An arginine on a loop stands out among the many tyrosines and acidic side chains of this site on the DUF3775 domain-containing protein from Legionellaceae. The binder is a 67-residue minibinder. All structures and binding effects here are computed, not measured.

Target: MLNIDTETICDLLDKARQFQAKEEVSFPEETAEMDSLYVLADHQDDPVYQEVVEYIDDLRPDQQATLVALMYLGRGDYSQDEWEDAFNFAQDELTKCTGEYLLSRPSVADDIERGLNILGISYRE

Starting binder: PRPLRAEVFRDPPDPDEAVAVLRDENGRPAGTALLPASPNTTWRARGNVLVSYDAKTGELRAYRLPQ

Each mutant is made from, and compared with, the template, the best design so far. Residues are the binder's unless marked as the target's.

Is D11T with P13I worth synthesizing on the strength of its predicted binding? In a loop, D11 forms salt bridges with target R75 and R105 and a hydrogen bond to target Y101. P13 rests on target Y72 and F89.

Prediction: Yes, binding is expected to improve greatly, and this becomes the template. T11 lies against target Y101, I13 additionally reaches target D77, and D14 takes over both salt bridges. Fuller packing with the charge pairing preserved may explain the gain, though neither swap is tested alone.

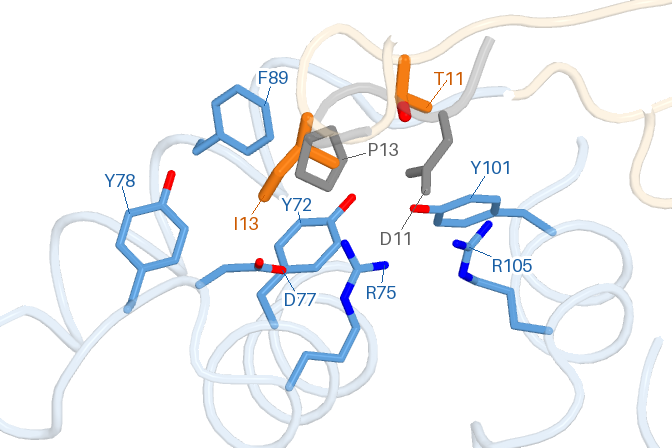
D11T and P13I, with old side chains gray, new ones orange, and target residues including Y72, R75, F89 and R105 blue. Each close-up shows one of several predicted models, with close polar atoms joined by dashes; a bond that most other predictions lack is treated as absent in the text.

What do A30Y and G31E do to binding? In strand 3, A30 pairs backbones with target H43 and touches target Q44, while the G31 backbone hydrogen-bonds to target Y49.

Prediction: Modelled binding falls sharply, and no reliable pose emerges. Either larger side chain may crowd this closely held strand.

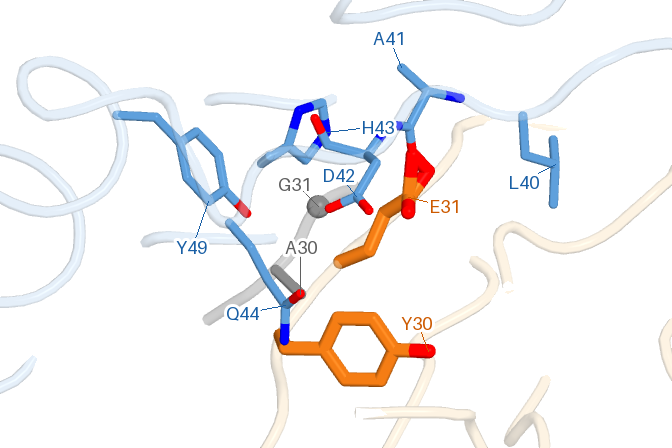
A30Y and G31E with target H43, Q44 and Y49.

Does R61L impair binding? R61, in strand 6, leans on target Y38.

Prediction: No, computed binding stays about the same, and the template is kept. L61 only grazes target S36 and Y38, and L60 loses a backbone hydrogen bond to target S36, suggesting these contacts matter little.

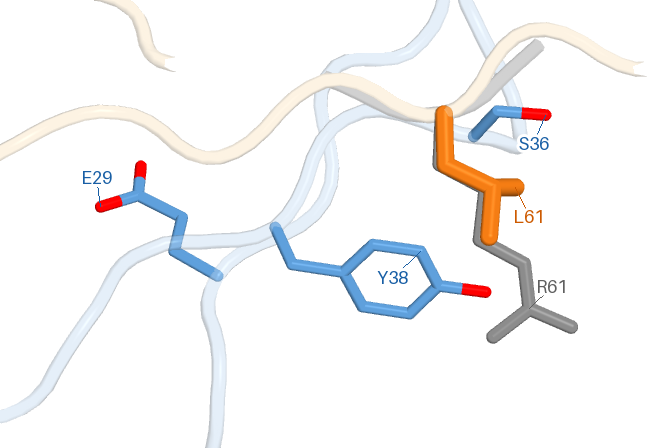
R61L with target S36 and Y38.

Should D14S with R61D keep, gain or lose binding? Loop residue D14 pairs with target R75 and R105, and R61 touches target Y38.

Prediction: It is expected to lose a great deal. S14 hydrogen-bonds to target R75, and D61 to target S36. Since R61 is replaceable, the lost salt bridges are the leading suspect, although a new acid facing an acidic target could also hurt.

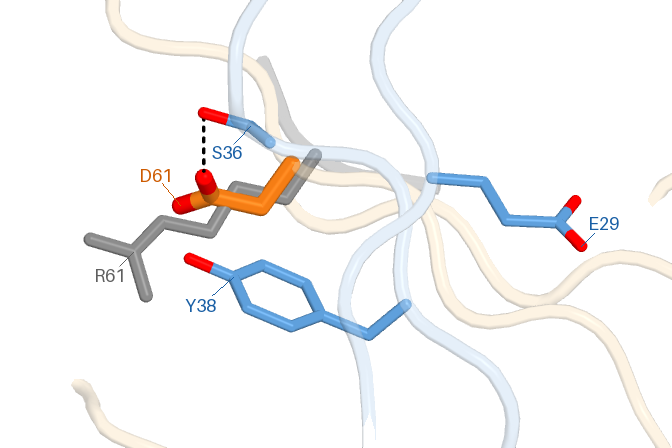
R61D with target E29, S36 and Y38.

Judging by modelled affinity, would L34E with R64M be worth making? L34, in strand 3, brushes target F27, P28 and S104 through P106. R64, in strand 6, pairs backbones with target Y38 and L40.

Prediction: No, it is predicted to bind far worse. With no dependable pose, a penalty for partly burying the glutamate is only a guess.

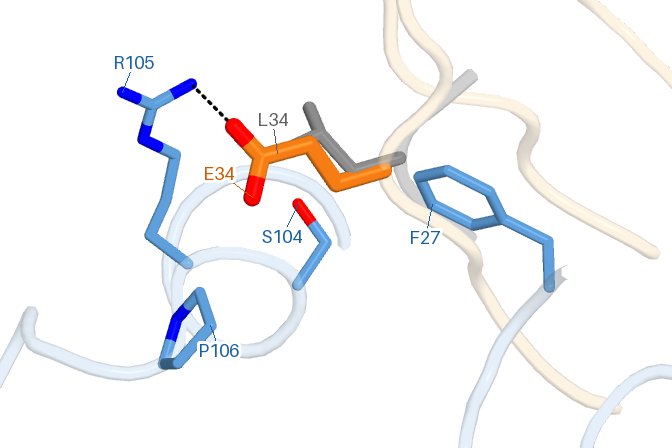
L34E with target F27, S104, R105 and P106.

How does binding respond to L34Y with R64I? These replace the same lightly touching leucine and backbone-paired arginine.

Prediction: Computed binding is reduced. I64 keeps the backbone bonds and adds packing against target L37 and V39, while Y34 skims target S104 and R105, and A33 leaves target P28. The ring may fit poorly, but the effects cannot be separated.

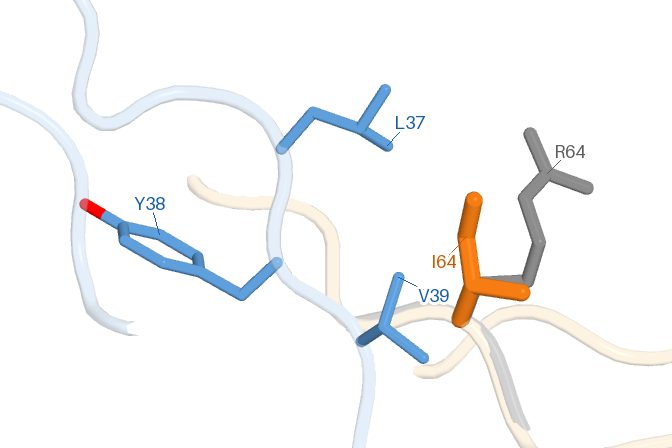
R64I with target L37, Y38 and V39.

Does T32A weaken predicted binding? T32, in strand 3, sits against target Y49, E100 and S104 and hydrogen-bonds to the backbone of that glutamate.

Prediction: No, it improves modelled binding and enters the template. A32 touches only target E100, and G31 loses its bond to target Y49, while R23 gains one to the backbone of target K96. These contacts do not readily explain the gain; perhaps a smaller residue lets the strand settle more easily.

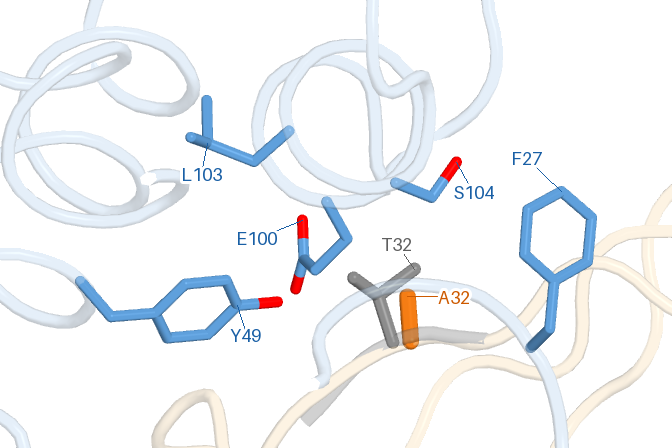
T32A with target Y49, E100 and S104.

Is Y63K expected to keep, gain or lose binding? Y63, in strand 6, nestles against target P28, Y38 and L40.

Prediction: A large loss is expected. The binder shifts, K63 meets target M34 instead, and several contacts elsewhere disappear. The aromatic ring probably anchors this nonpolar patch as a flexible, charged lysine cannot.

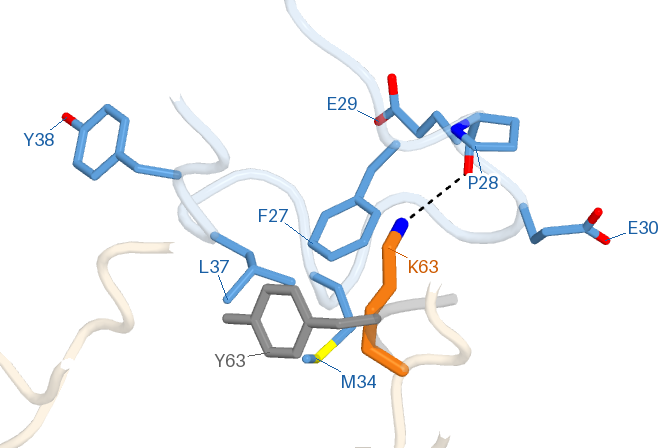
Y63K with target P28, M34 and Y38.

Going by computed binding, is the P3R, R10P, V21L, A30L mutant worth synthesizing? Loop residues P3 and R10 make no lasting contact. V21, in strand 2, touches target C97 and E100, and A30 meets target H43 and Q44.

Prediction: Yes, it is predicted to bind better, and all four swaps join the template. L21 keeps the same partners, L30 adds target D42 while preserving the backbone pairing, and R2 gains a salt bridge to that aspartate. The leucines may fill space better, but no single swap can be credited.

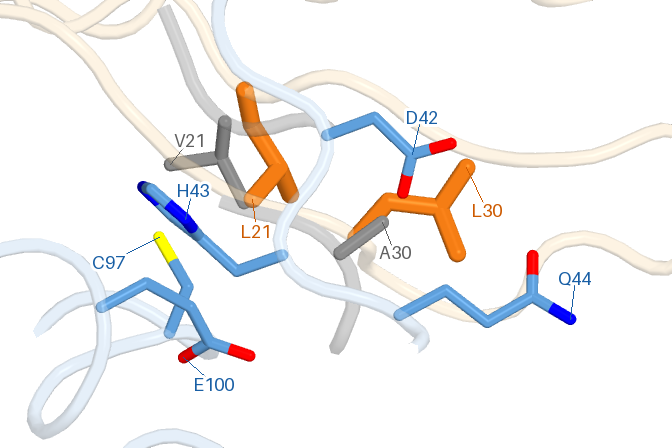
A30L and V21L with target D42, Q44, C97 and E100.

What follows for binding from I13F with L21V? I13 contacts target Y72, D77 and F89, and L21 contacts target C97 and E100.

Prediction: Modelled binding declines, although F13 adds target Y78 and V21 keeps both partners. The contacts give no clear reason; the ring may be too bulky or the valine too short.

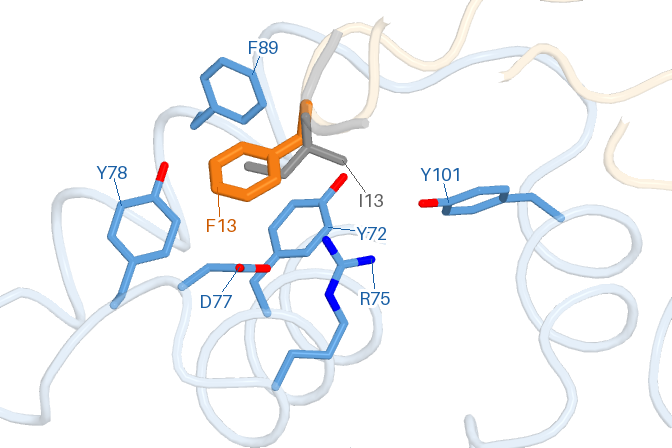
I13F with target Y72, Y78 and F89.

Do P12F, R28T, A32Y and L34D together impair binding? Loop residues P12 and R28 meet target E93 and Q50, respectively. A32 touches target E100, and L34 now lies on target Y101, S104 and R105.

Prediction: Yes, computed binding is severely impaired, with no trustworthy pose. Bulk at 32 or charge at 34 could be responsible, among other possibilities.

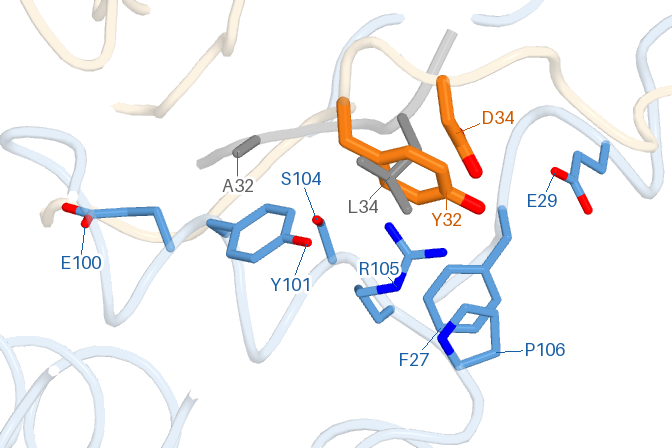
A32Y and L34D laid onto the template's pose, with target E100, Y101 and R105.

Will I13K with L22F keep, gain or lose binding? I13 sits among target Y72, D77 and F89, and L22, in strand 2, touches target D42.

Prediction: A steep loss is expected. K13 keeps those neighbours and hydrogen-bonds to target Y78, while F22 moves to target L40. Confining a charge among aromatic rings may cost more than the bond returns, though F22 could share the blame.

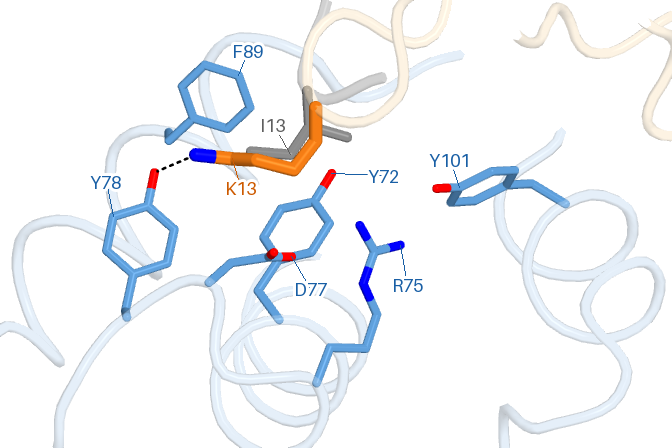
I13K with target Y72, D77, Y78 and F89.

Does the predicted affinity of R2P with R61V justify synthesis? Loop residue R2 forms a salt bridge with target D42, while R61 now has no stable partner.

Prediction: No, it is modelled as binding much worse. P2 makes no lasting contact, and V61 meets target Y38. Because position 61 tolerates leucine, losing R2 seems the likelier cause.

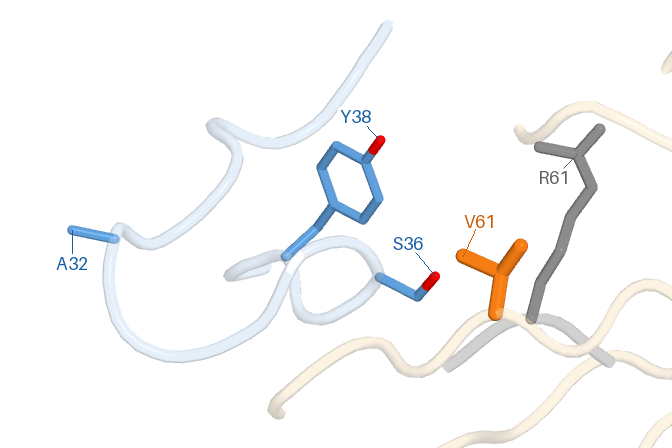
R61V with target S36 and Y38.

What is the binding consequence of R28K? R28 hydrogen-bonds from its loop to target Q50.

Prediction: Computed binding is essentially unaltered, and the template stays. K28 scarcely reaches target Q50, so that bond appears dispensable.

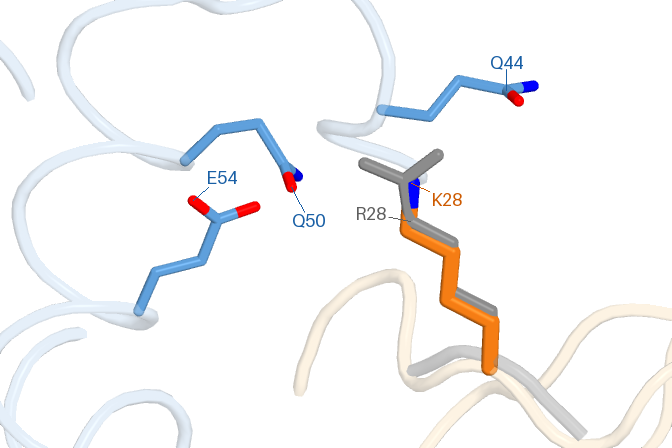
R28K with target Q44, Q50 and E54.

Does P12F with L34S harm binding? P12 rests on target E93, and L34 on target Y101, S104 and R105.

Prediction: Yes, modelled binding suffers greatly. F12 only brushes target F89 and E93, as S34 does target P28, S104 and R105. Losing proline's rigidity, leucine's nonpolar surface or both may loosen the fit.

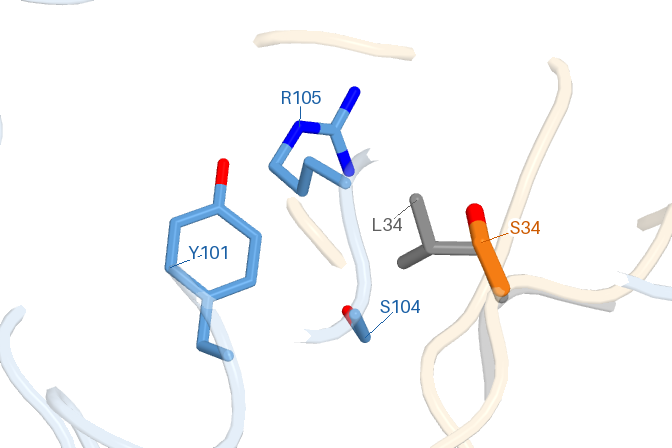
L34S with target Y101, S104 and R105.

Is binding kept, gained or lost with I13P, E17R, L21V and W43F? I13 meets target Y72, D77 and F89, and L21 meets target C97 and E100. E17, in strand 2, pairs with target R105 but lies near the like-charged target E29. W43, in strand 4, has no regular contact.

Prediction: Much is expected to be lost. R17 pairs with target E29 instead, P13 gives up target D77, V21 gives up target E100, and F43 remains uninvolved. The new salt bridge apparently cannot offset the loss of the old one and the thinner packing.

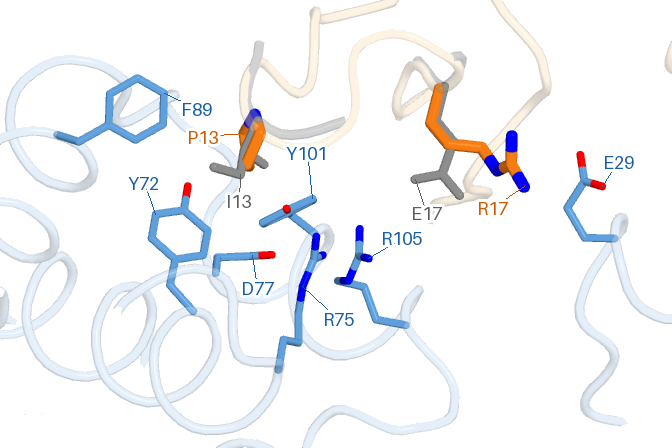
I13P and E17R with target E29, Y72, F89 and R105.

Is the P12D, I13W, L30T, A32W mutant worth making, given its modelled binding? P12 touches target E93, and I13 target Y72, D77 and F89. L30 runs along target D42 through Q44, and A32 faces target E100.

Prediction: No, far weaker binding is predicted, and the binder cannot be placed with confidence. The tryptophans may overfill their sites, but no swap is isolated.

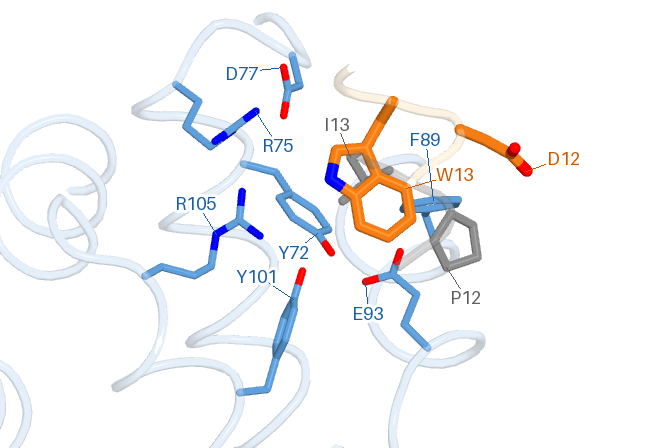
I13W and P12D with target Y72, F89 and E93.

How do A6G, R28K, Y63N and L65I affect binding? A6, in strand 1, grazes target L40, and R28 bonds to target Q50. Y63 covers target Y38 and L40, and loop residue L65 also touches the latter.

Prediction: Computed binding drops steeply, leaving no credible pose. Y63N is the likeliest cause, given how Y63K and R28K each fare alone.

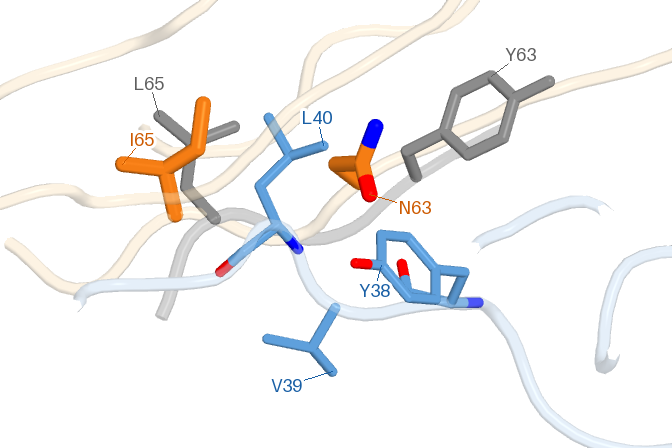
Y63N and L65I laid onto the template's pose, with target Y38, V39 and L40.

The best design overall carries P3R, R10P, D11T, P13I, V21L, A30L and T32A. It is predicted to bind far better than the start, with a confidently modelled interface.

Final binder: PRRLRAEVFPTPIDPDEAVALLRDENGRPLGAALLPASPNTTWRARGNVLVSYDAKTGELRAYRLPQ

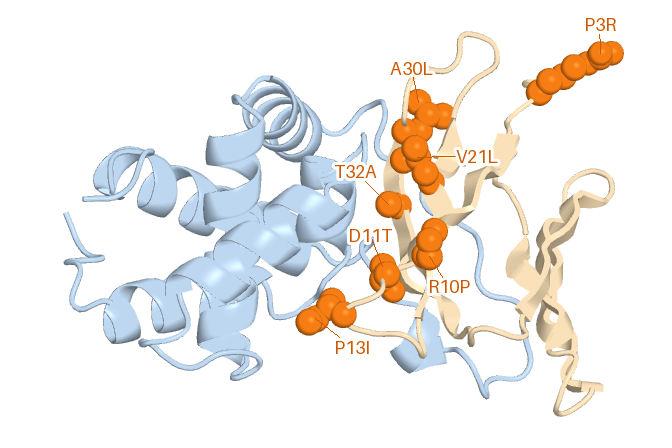
The final complex, with the target pale blue, the binder pale orange and side chains that differ from the start as orange spheres.

The predictions favor a binder that pairs backbones at two places, position 30 with target H43 and position 64 with target Y38 and L40. Single swaps support tyrosine over lysine at 63, against target Y38 and L40, and a small alanine at 32, facing target E100.

Combined swaps give less certain support to isoleucine at 13 between target Y72 and F89, proline at 12, and leucines at 21, 30 and 34. They also favor an acid at 14 for target R75 and R105, another at 17 for target R105, and arginine at 2 for target D42.

Position 28 tolerates lysine and 61 tolerates leucine. The predictions argue against large rings at 13 or 32, a charge at 13, polar residues at 34, and adding bulk at 30 and 31 together.